# Reading a nanobody's interface with a PIN domain protein

The target is a PIN domain-containing protein from a Candidatus Woesearchaeota archaeon, and the binder is a nanobody. All structures and outcomes here are computer predictions, untested by experiment.

Target sequence: MNYFFDTYALIELIEGNEQYKKYFSETVITLRDNLAEMYYFLLKTYGEKKALFYCEKFSRIVVDFPLSAISKAMLFRYANKKKKLSYIDSFGYTYALEHDLAFVTGDRAFKGMKNVEIVR

Starting nanobody: EVQLVESGGGLVQPGGSLRLSCAASGRTISTYAMAWFRQAPGQEREFVAGISWSGGTTLYADSVRGRFTNSRDNSKNTLYLQMNSLRAEDTAVYYCAAYETVRDVLAVFEFLFDYWGQGTLVTVSS

Predicted starting complex, target first:
């Protein structure tokens, strides 16, 4: 289990961004909340039927975010509040860090952080 | 409602060639990304080759690049894998797989694929 995809990464994969082809042979996971954000984007862009279609597929790689992990994620967000990190990216990043996964994102706010791959 | 049936497997000597076919039925595959996966005894199933619905994008596992060619003929509703310079490590059951996409793009994560054939055995042995 090597990579965590944030919402940006999930969408870019669906949209066919060739920078993501390096991940196709790798294990990828995400969180329920990332899936929810992806669903909303797809709903606006492609309509409900396509949003459900991709949501069902990506649900297969969703992992559980335990309640015990909330404090670490929110402390991280608070310590970095000037970067205006979303709640969801704070959950994803701290989950990835705890499990020794690379956090794949397009958000430059994560530049220089441990275990981050910025792919635009 | 898409059914996939592989054929063309068999016994071949190292250095030899085989051509696998995957006939699709039930629906046309013209909006489907298609791929070949393989599974050797005692191993996890692994990606071999993928192709977008138009054929405009192809991807290959590093272990087969330059030796295998994935192609499709949408008018015949069929996917092909030309396998050249076969090696003992290519011995596996080969599966054809498909999923419908919203665009002519290719991602080959196994979890995306909804339809799978029963597989065809390729044995490379002297």
């Amino acid at each position: 289990m090597n990579y965590f995809f944030d919402t940006y990464a999930l969408i870019e994969l669906i949209e066919g961004n060739e920078q993501y082809k390096k991940y196709f042979s790798e294990t990828v996971i995400t969180l329920r909340d990332n899936l929810a954000e992806m669903y909303y984007f797809l709903l606006k862009t492609y309509g409900e039927k396509k949003a459900l279609f991709y949501c069902e597929k990506f649900s297969r790689i969703v992992v559980d975010f335990p309640l015990s992990a909330i404090s670490k994620a929110m402390l991280f967000r608070y310590a970095n509040k000037k970067k205006k990190l979303s709640y969801i990216d704070s959950f994803g990043y701290t989950y990835a860090l705890e499990h020794d996964l690379a956090f794949v994102t397009g958000d430059r706010a994560f530049k220089g952080m441990k275990n981050v791959e910025i792919v635009r | 409602e898409v059914q996939l049936v592989e054929s063309g497997g068999g016994l071949v000597q190292p250095g030899g060639s085989l051509r696998l076919s995957c006939a699709a039925s039930g629906r046309t595959i013209s909006t489907y990304a298609m791929a070949w996966f393989r599974q050797a005894p005692g191993q996890e199933r692994e990606f071999v080759a993928g192709i977008s619905w138009s054929g405009g994008t192809t991807l290959y596992a590093d272990s087969v690049r330059g030796r295998f060619t994935n192609s499709r003929d949408n008018s015949k509703n069929t996917l092909y894998l030309q396998m050249n310079s076969l090696r003992a490590e290519d011995t596996a059951v080969y599966y054809c797989a498909a999923y419908e996409t919203v665009r002519d793009v290719l991602a080959v994560f196994e979890f995306l694929f909804d339809y799978w054939g029963q597989g065809t055995l390729v044995t490379v042995s002297s």

Residues are numbered sequentially along each chain, not by an antibody scheme. The nanobody sits on the target mainly through its CDR3 loop. Binder F109 lies among target F5, L13, Y23, F24 and V28, while binder F111 and L112 rest against the target helix carrying K57 and F58. Salt bridges join binder D114 to target K57 and R60, and binder R103 to target E15. From CDR2, L59 reaches target K21 and F24.

Each design is made from, and compared with, the parent sequence, meaning the best one so far.

## 1. V108L

Binder V108, in CDR3, rests against target F24. Assume V108L is introduced: is binding predicted to drop?

No, it is predicted to rise, and this design becomes the parent sequence. Leucine keeps the F24 contact, and binder framework residue F47 now touches target F24 and hydrogen-bonds to S25 through the backbone. The longer hydrophobic side chain may cover the aromatic ring better.

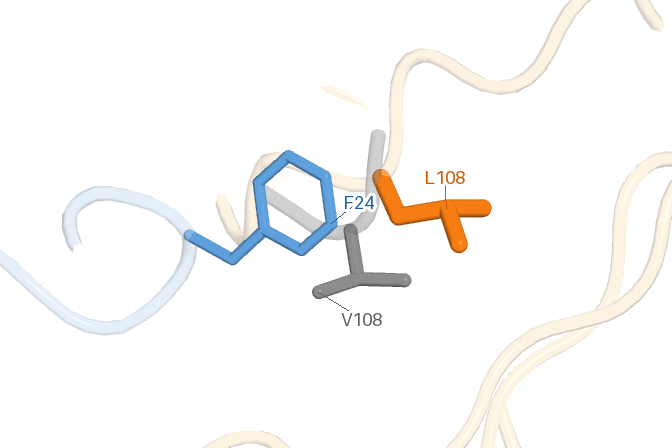
V108L beside target F24, with the old side chain gray, the new one orange and target residues blue. Dashes in these pictures mark polar contacts in a single prediction; only those that persist from model to model count as bonds in the text.

## 2. A107N

Binder A107, in CDR3, only grazes target L13. Does A107N give better predicted affinity than the parent sequence has?

No, about equal, so the parent stays. Asparagine lies against target L13 and hydrogen-bonds to its backbone. Other contacts disappear, including binder R103's salt bridge to target E15, so gains and losses may cancel.

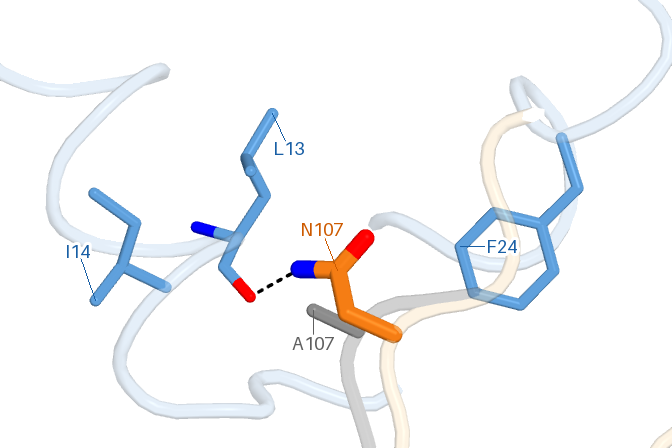
A107N with target L13, I14 and F24.

## 3. V105P and F111G

In CDR3, V105 brushes target I14, E15 and G16, while F111 leans on target F58 and I61 and has a backbone hydrogen bond to R60. Does the design with V105P and F111G lose predicted affinity?

Yes, a great deal. It cannot be placed reliably on the target. Glycine removes a large hydrophobic ring and proline restricts the backbone, so either could be responsible.

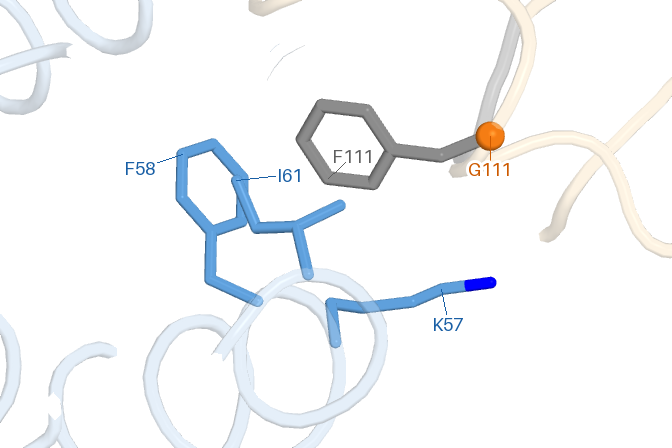
F111G with target K57, F58 and I61.

## 4. E100L and T101S

Early in CDR3, E100 lightly touches target F53, and T101 grazes target F53 and Y54. Is E100L with T101S predicted to enhance affinity, reduce it or be neutral?

It is predicted to reduce affinity sharply, and no dependable binding position emerges. Such faint original contacts do not explain this. One or both residues may help shape the loop.

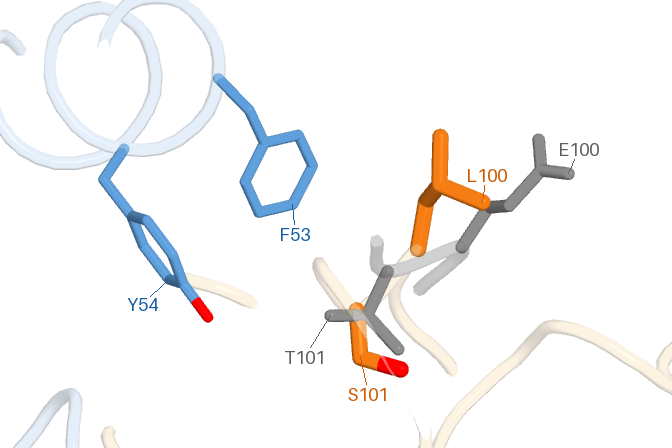
E100L and T101S, laid onto the earlier design's pose, with target F53 and Y54.

## 5. L108F and E110V

Binder L108 contacts target F24, and binder E110 shares a backbone-to-backbone hydrogen bond with that same residue. What is the predicted effect of L108F with E110V on binding?

Positive, and both mutations enter the parent sequence. F108 stays against target F24, and V110 keeps the hydrogen bond. Pairing aromatic rings may help, as may removing a charge beside a hydrophobic patch, but neither mutation can be credited alone.

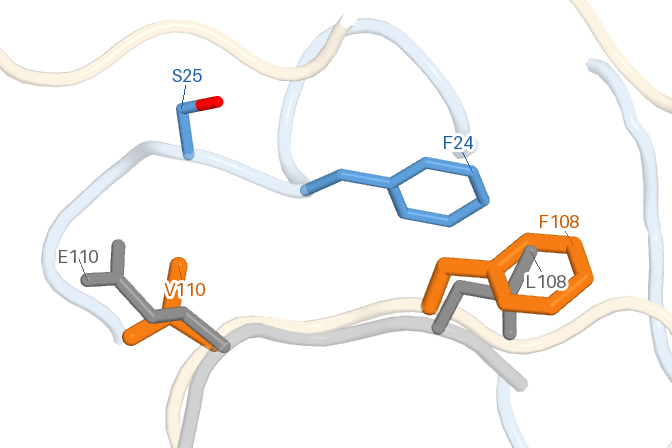
L108F and E110V with target F24 and S25.

## 6. F108V and F109V

Binder F108 meets target F24, while F109 nestles among target F5, L13, Y23, F24 and V28. Is the design with F108V and F109V predicted to bind worse than the parent sequence?

Yes, far worse. V108 still touches target F24, but V109 reaches only L13 and F24. Valine probably leaves this hydrophobic pocket underfilled, although the change at 108 may share the blame.

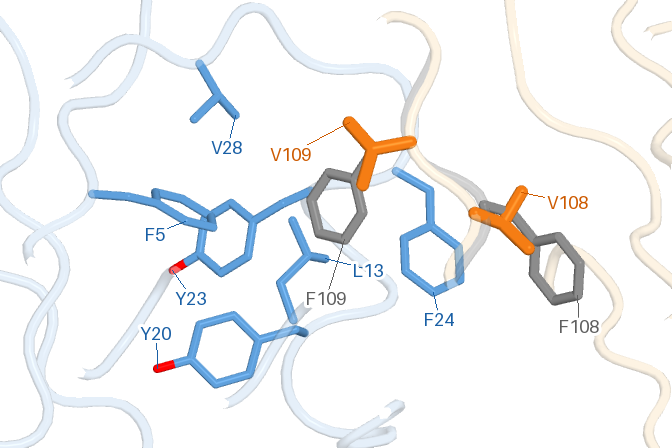
F108V and F109V with target F5, L13, Y20, Y23, F24 and V28.

## 7. R103N and F108V

Binder R103 forms a salt bridge with target E15, hydrogen-bonds to the I14 backbone and lies along Y46, K50 and Y54. Binder F108 contacts target F24. If R103N and F108V are introduced, is binding predicted to drop?

Yes, it is predicted to drop. The short, neutral N103 merely skims target I14 and Y54. V108 keeps its target F24 contact, but binder F47 loses its own. Lost charge, lost bulk or both could account for the decline.

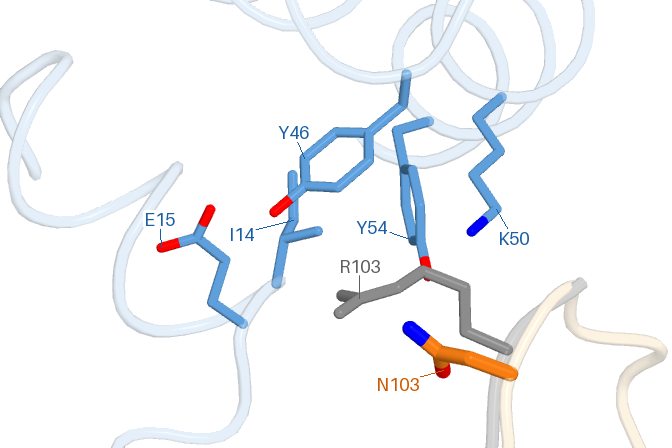
R103N with target I14, E15, Y46, K50 and Y54.

## 8. D114A

Near the end of CDR3, D114 forms salt bridges with target K57 and R60. Does D114A improve on the parent sequence's predicted affinity?

No, predicted affinity is much poorer. Alanine has only faint contact with target F53 and K57. The nanobody shifts, and binder Y60 and D62 lose their links to target K21. A new salt bridge from binder E100 to target K50 does not compensate, suggesting that the aspartate anchors the loop to the positively charged helix.

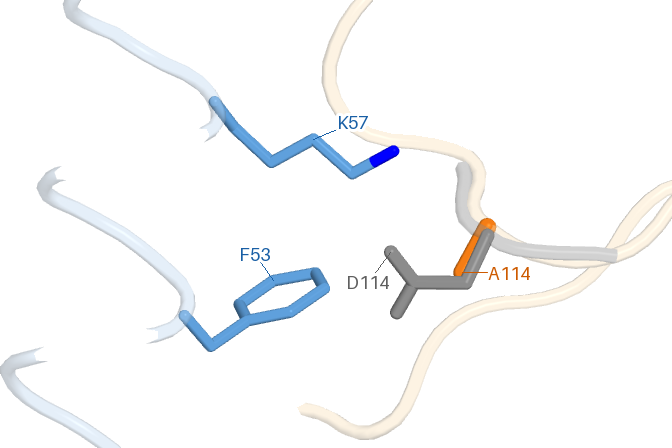
D114A with target F53 and K57, the old binder laid onto the new pose.

## 9. E100A and F109W

Binder E100 grazes target F53 and K57, and F109 fills the pocket between target F5, L13, Y23, F24 and V28. Does E100A with F109W cost predicted affinity?

Yes, heavily. A100 remains at the fringe. W109 gains target S25, F58 and I61 and hydrogen-bonds to the backbone of Y23, F24 and E26, but no longer reaches F5. The nanobody shifts, losing contacts with target E18 and K21. The larger ring may force this move, though E100A could contribute too.

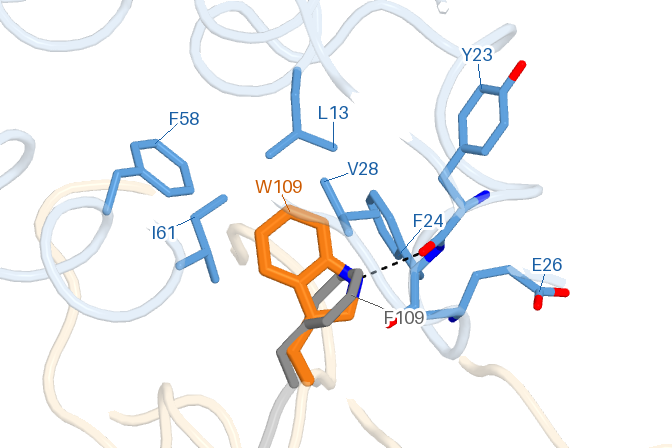
F109W with target L13, Y23, F24, E26, V28, F58 and I61, the old binder laid onto the new pose.

## 10. T101P

Binder T101 sits in light contact with target F53 and Y54. Would T101P be classed as affinity-enhancing, affinity-reducing or neutral?

Strongly affinity-reducing, by prediction. Proline just brushes target F53, and nearby binder R103 loses its hold on target I14 and Y54. Proline may distort the loop, and the earlier result with T101S is also consistent with a shaping role for threonine.

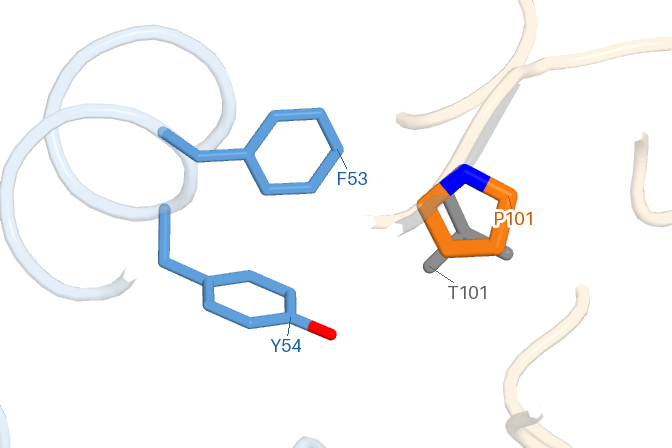
T101P with target F53 and Y54.

## 11. L112F

In CDR3, L112 lies against target K57 and has a backbone hydrogen bond to it. What verdict describes the predicted effect of L112F on binding?

Positive, so L112F joins the parent sequence. Phenylalanine contacts target Y54, K57 and F58, with backbone hydrogen bonds to K57 and R60. Binder Y99 and T101 also settle against target F53. The ring probably suits this aromatic helix face well enough to outweigh the loss of binder R103's bonds to target I14 and E15.

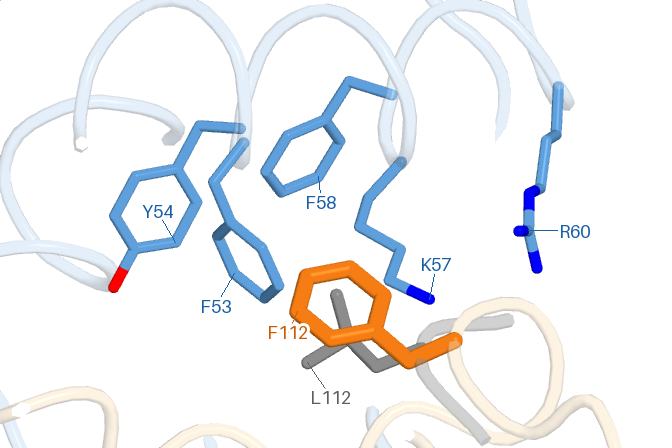
L112F with target F53, Y54, K57, F58 and R60.

## 12. V102L

Binder V102, in CDR3, touches target K49 and F53. Is the V102L design expected to bind worse than the parent sequence?

No, they are predicted to be comparable, and the parent is kept. Leucine retains these contacts and adds target K50. Extra contact with a flexible lysine probably offers little.

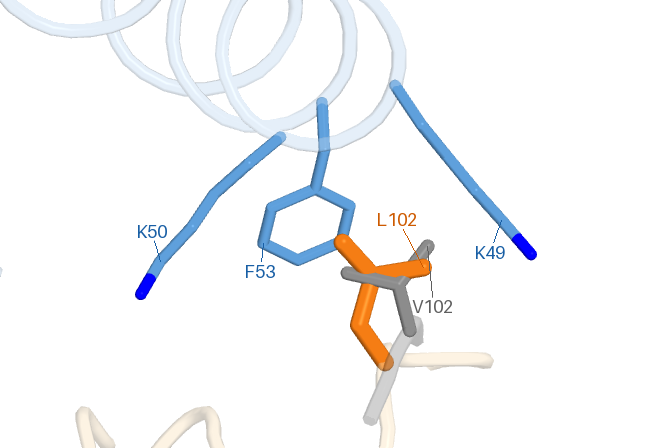
V102L with target K49, K50 and F53.

## 13. L59I

In CDR2, L59 rests against target E18 and F24. Suppose L59I is introduced: is binding predicted to drop?

No, it is predicted to stay level, and the parent is unchanged. Isoleucine touches target K21 instead. This edge of the interface seems to accept either hydrophobic shape.

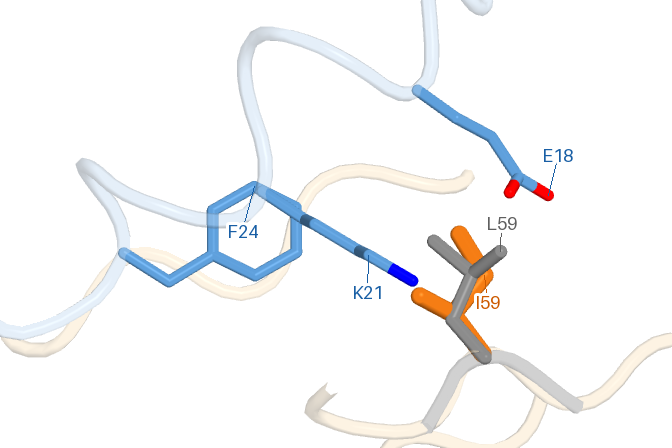
L59I with target E18, K21 and F24.

## 14. F109W

Binder F109 now sits among target F5, L13, Y23 and F24. Does F109W on its own give better predicted affinity than the parent sequence has?

No, poorer. Tryptophan keeps target L13 and F24 but loses F5 and Y23. Together with the earlier valine and tryptophan designs, this suggests a pocket sized for phenylalanine.

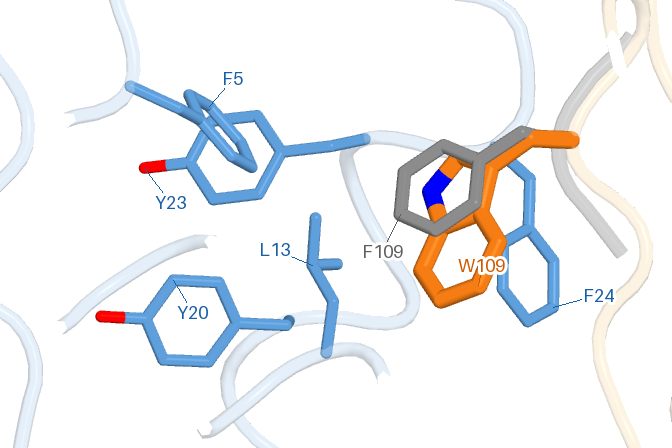
F109W with target F5, L13, Y20, Y23 and F24.

## 15. F113Y

Binder F113, in CDR3, has only marginal contact with target R60. Does the F113Y design lose predicted affinity?

Yes, by a large margin. Tyrosine is just as peripheral, so its direct contacts do not explain the result. Elsewhere, contacts with target E18, K21 and K57 are lost, and binder R103 approaches the like charge of target K50. The added hydroxyl may disturb how the loop folds against the nanobody.

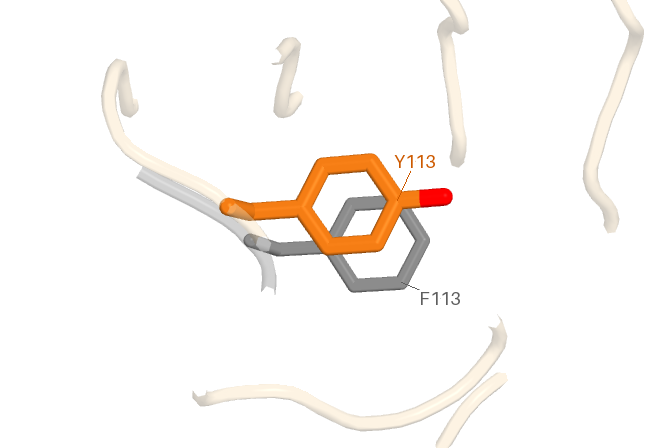
F113Y, with no target residue close enough to be drawn.

## 16. F108Y

Binder F108 lies against target F24. Is F108Y predicted to be affinity-enhancing, affinity-reducing or neutral?

The prediction is affinity-reducing. Tyrosine still meets target F24, but binder V110 loses its backbone hydrogen bond to that residue, and binder R103 again nears target K50. A polar hydroxyl may fit poorly where the better designs carry purely hydrophobic side chains.

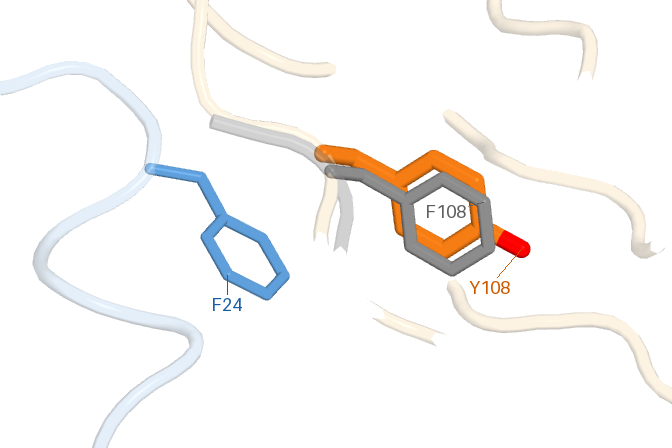
F108Y with target F24.

## What does this target want from a binder?

The best design is the one from step 11, carrying V108F, E110V and L112F. It is predicted to bind far better than the starting nanobody, and its modelled interface is confident.

Final nanobody: EVQLVESGGGLVQPGGSLRLSCAASGRTISTYAMAWFRQAPGQEREFVAGISWSGGTTLYADSVRGRFTNSRDNSKNTLYLQMNSLRAEDTAVYYCAAYETVRDVLAFFVFFFDYWGQGTLVTVSS

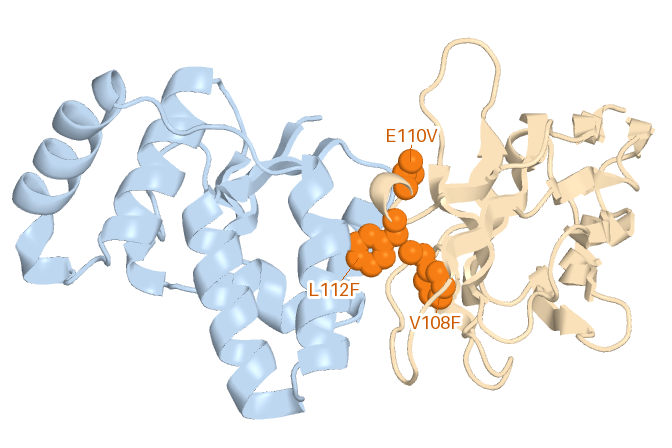
The final complex, with the target pale blue, the binder pale orange and side chains that differ from the start as orange spheres.

The predictions favor a hydrophobic, largely aromatic CDR3 stretch spanning two target patches. Around target F24, they favor phenylalanine at binder 109 to fill the pocket and a sizeable nonpolar side chain at 108. Valine at 110, tested only together with F108, preserves the backbone hydrogen bond to F24. Along the target helix from Y54 to I61, they favor phenylalanine at binder 112, with F111 retained beside it and the acidic D114 paired with target K57 and R60.

Binder positions 59, 102 and 107 tolerate the substitutions tried, with no predicted gain. The predictions argue against shrinking or enlarging F109, removing the charge at 114, adding a hydroxyl at 108 or 113, and placing proline at 101. Both designs that alter E100 also fare badly, though each carries another mutation. Residues that hardly contact the target deserve care, since they may hold the loop in shape.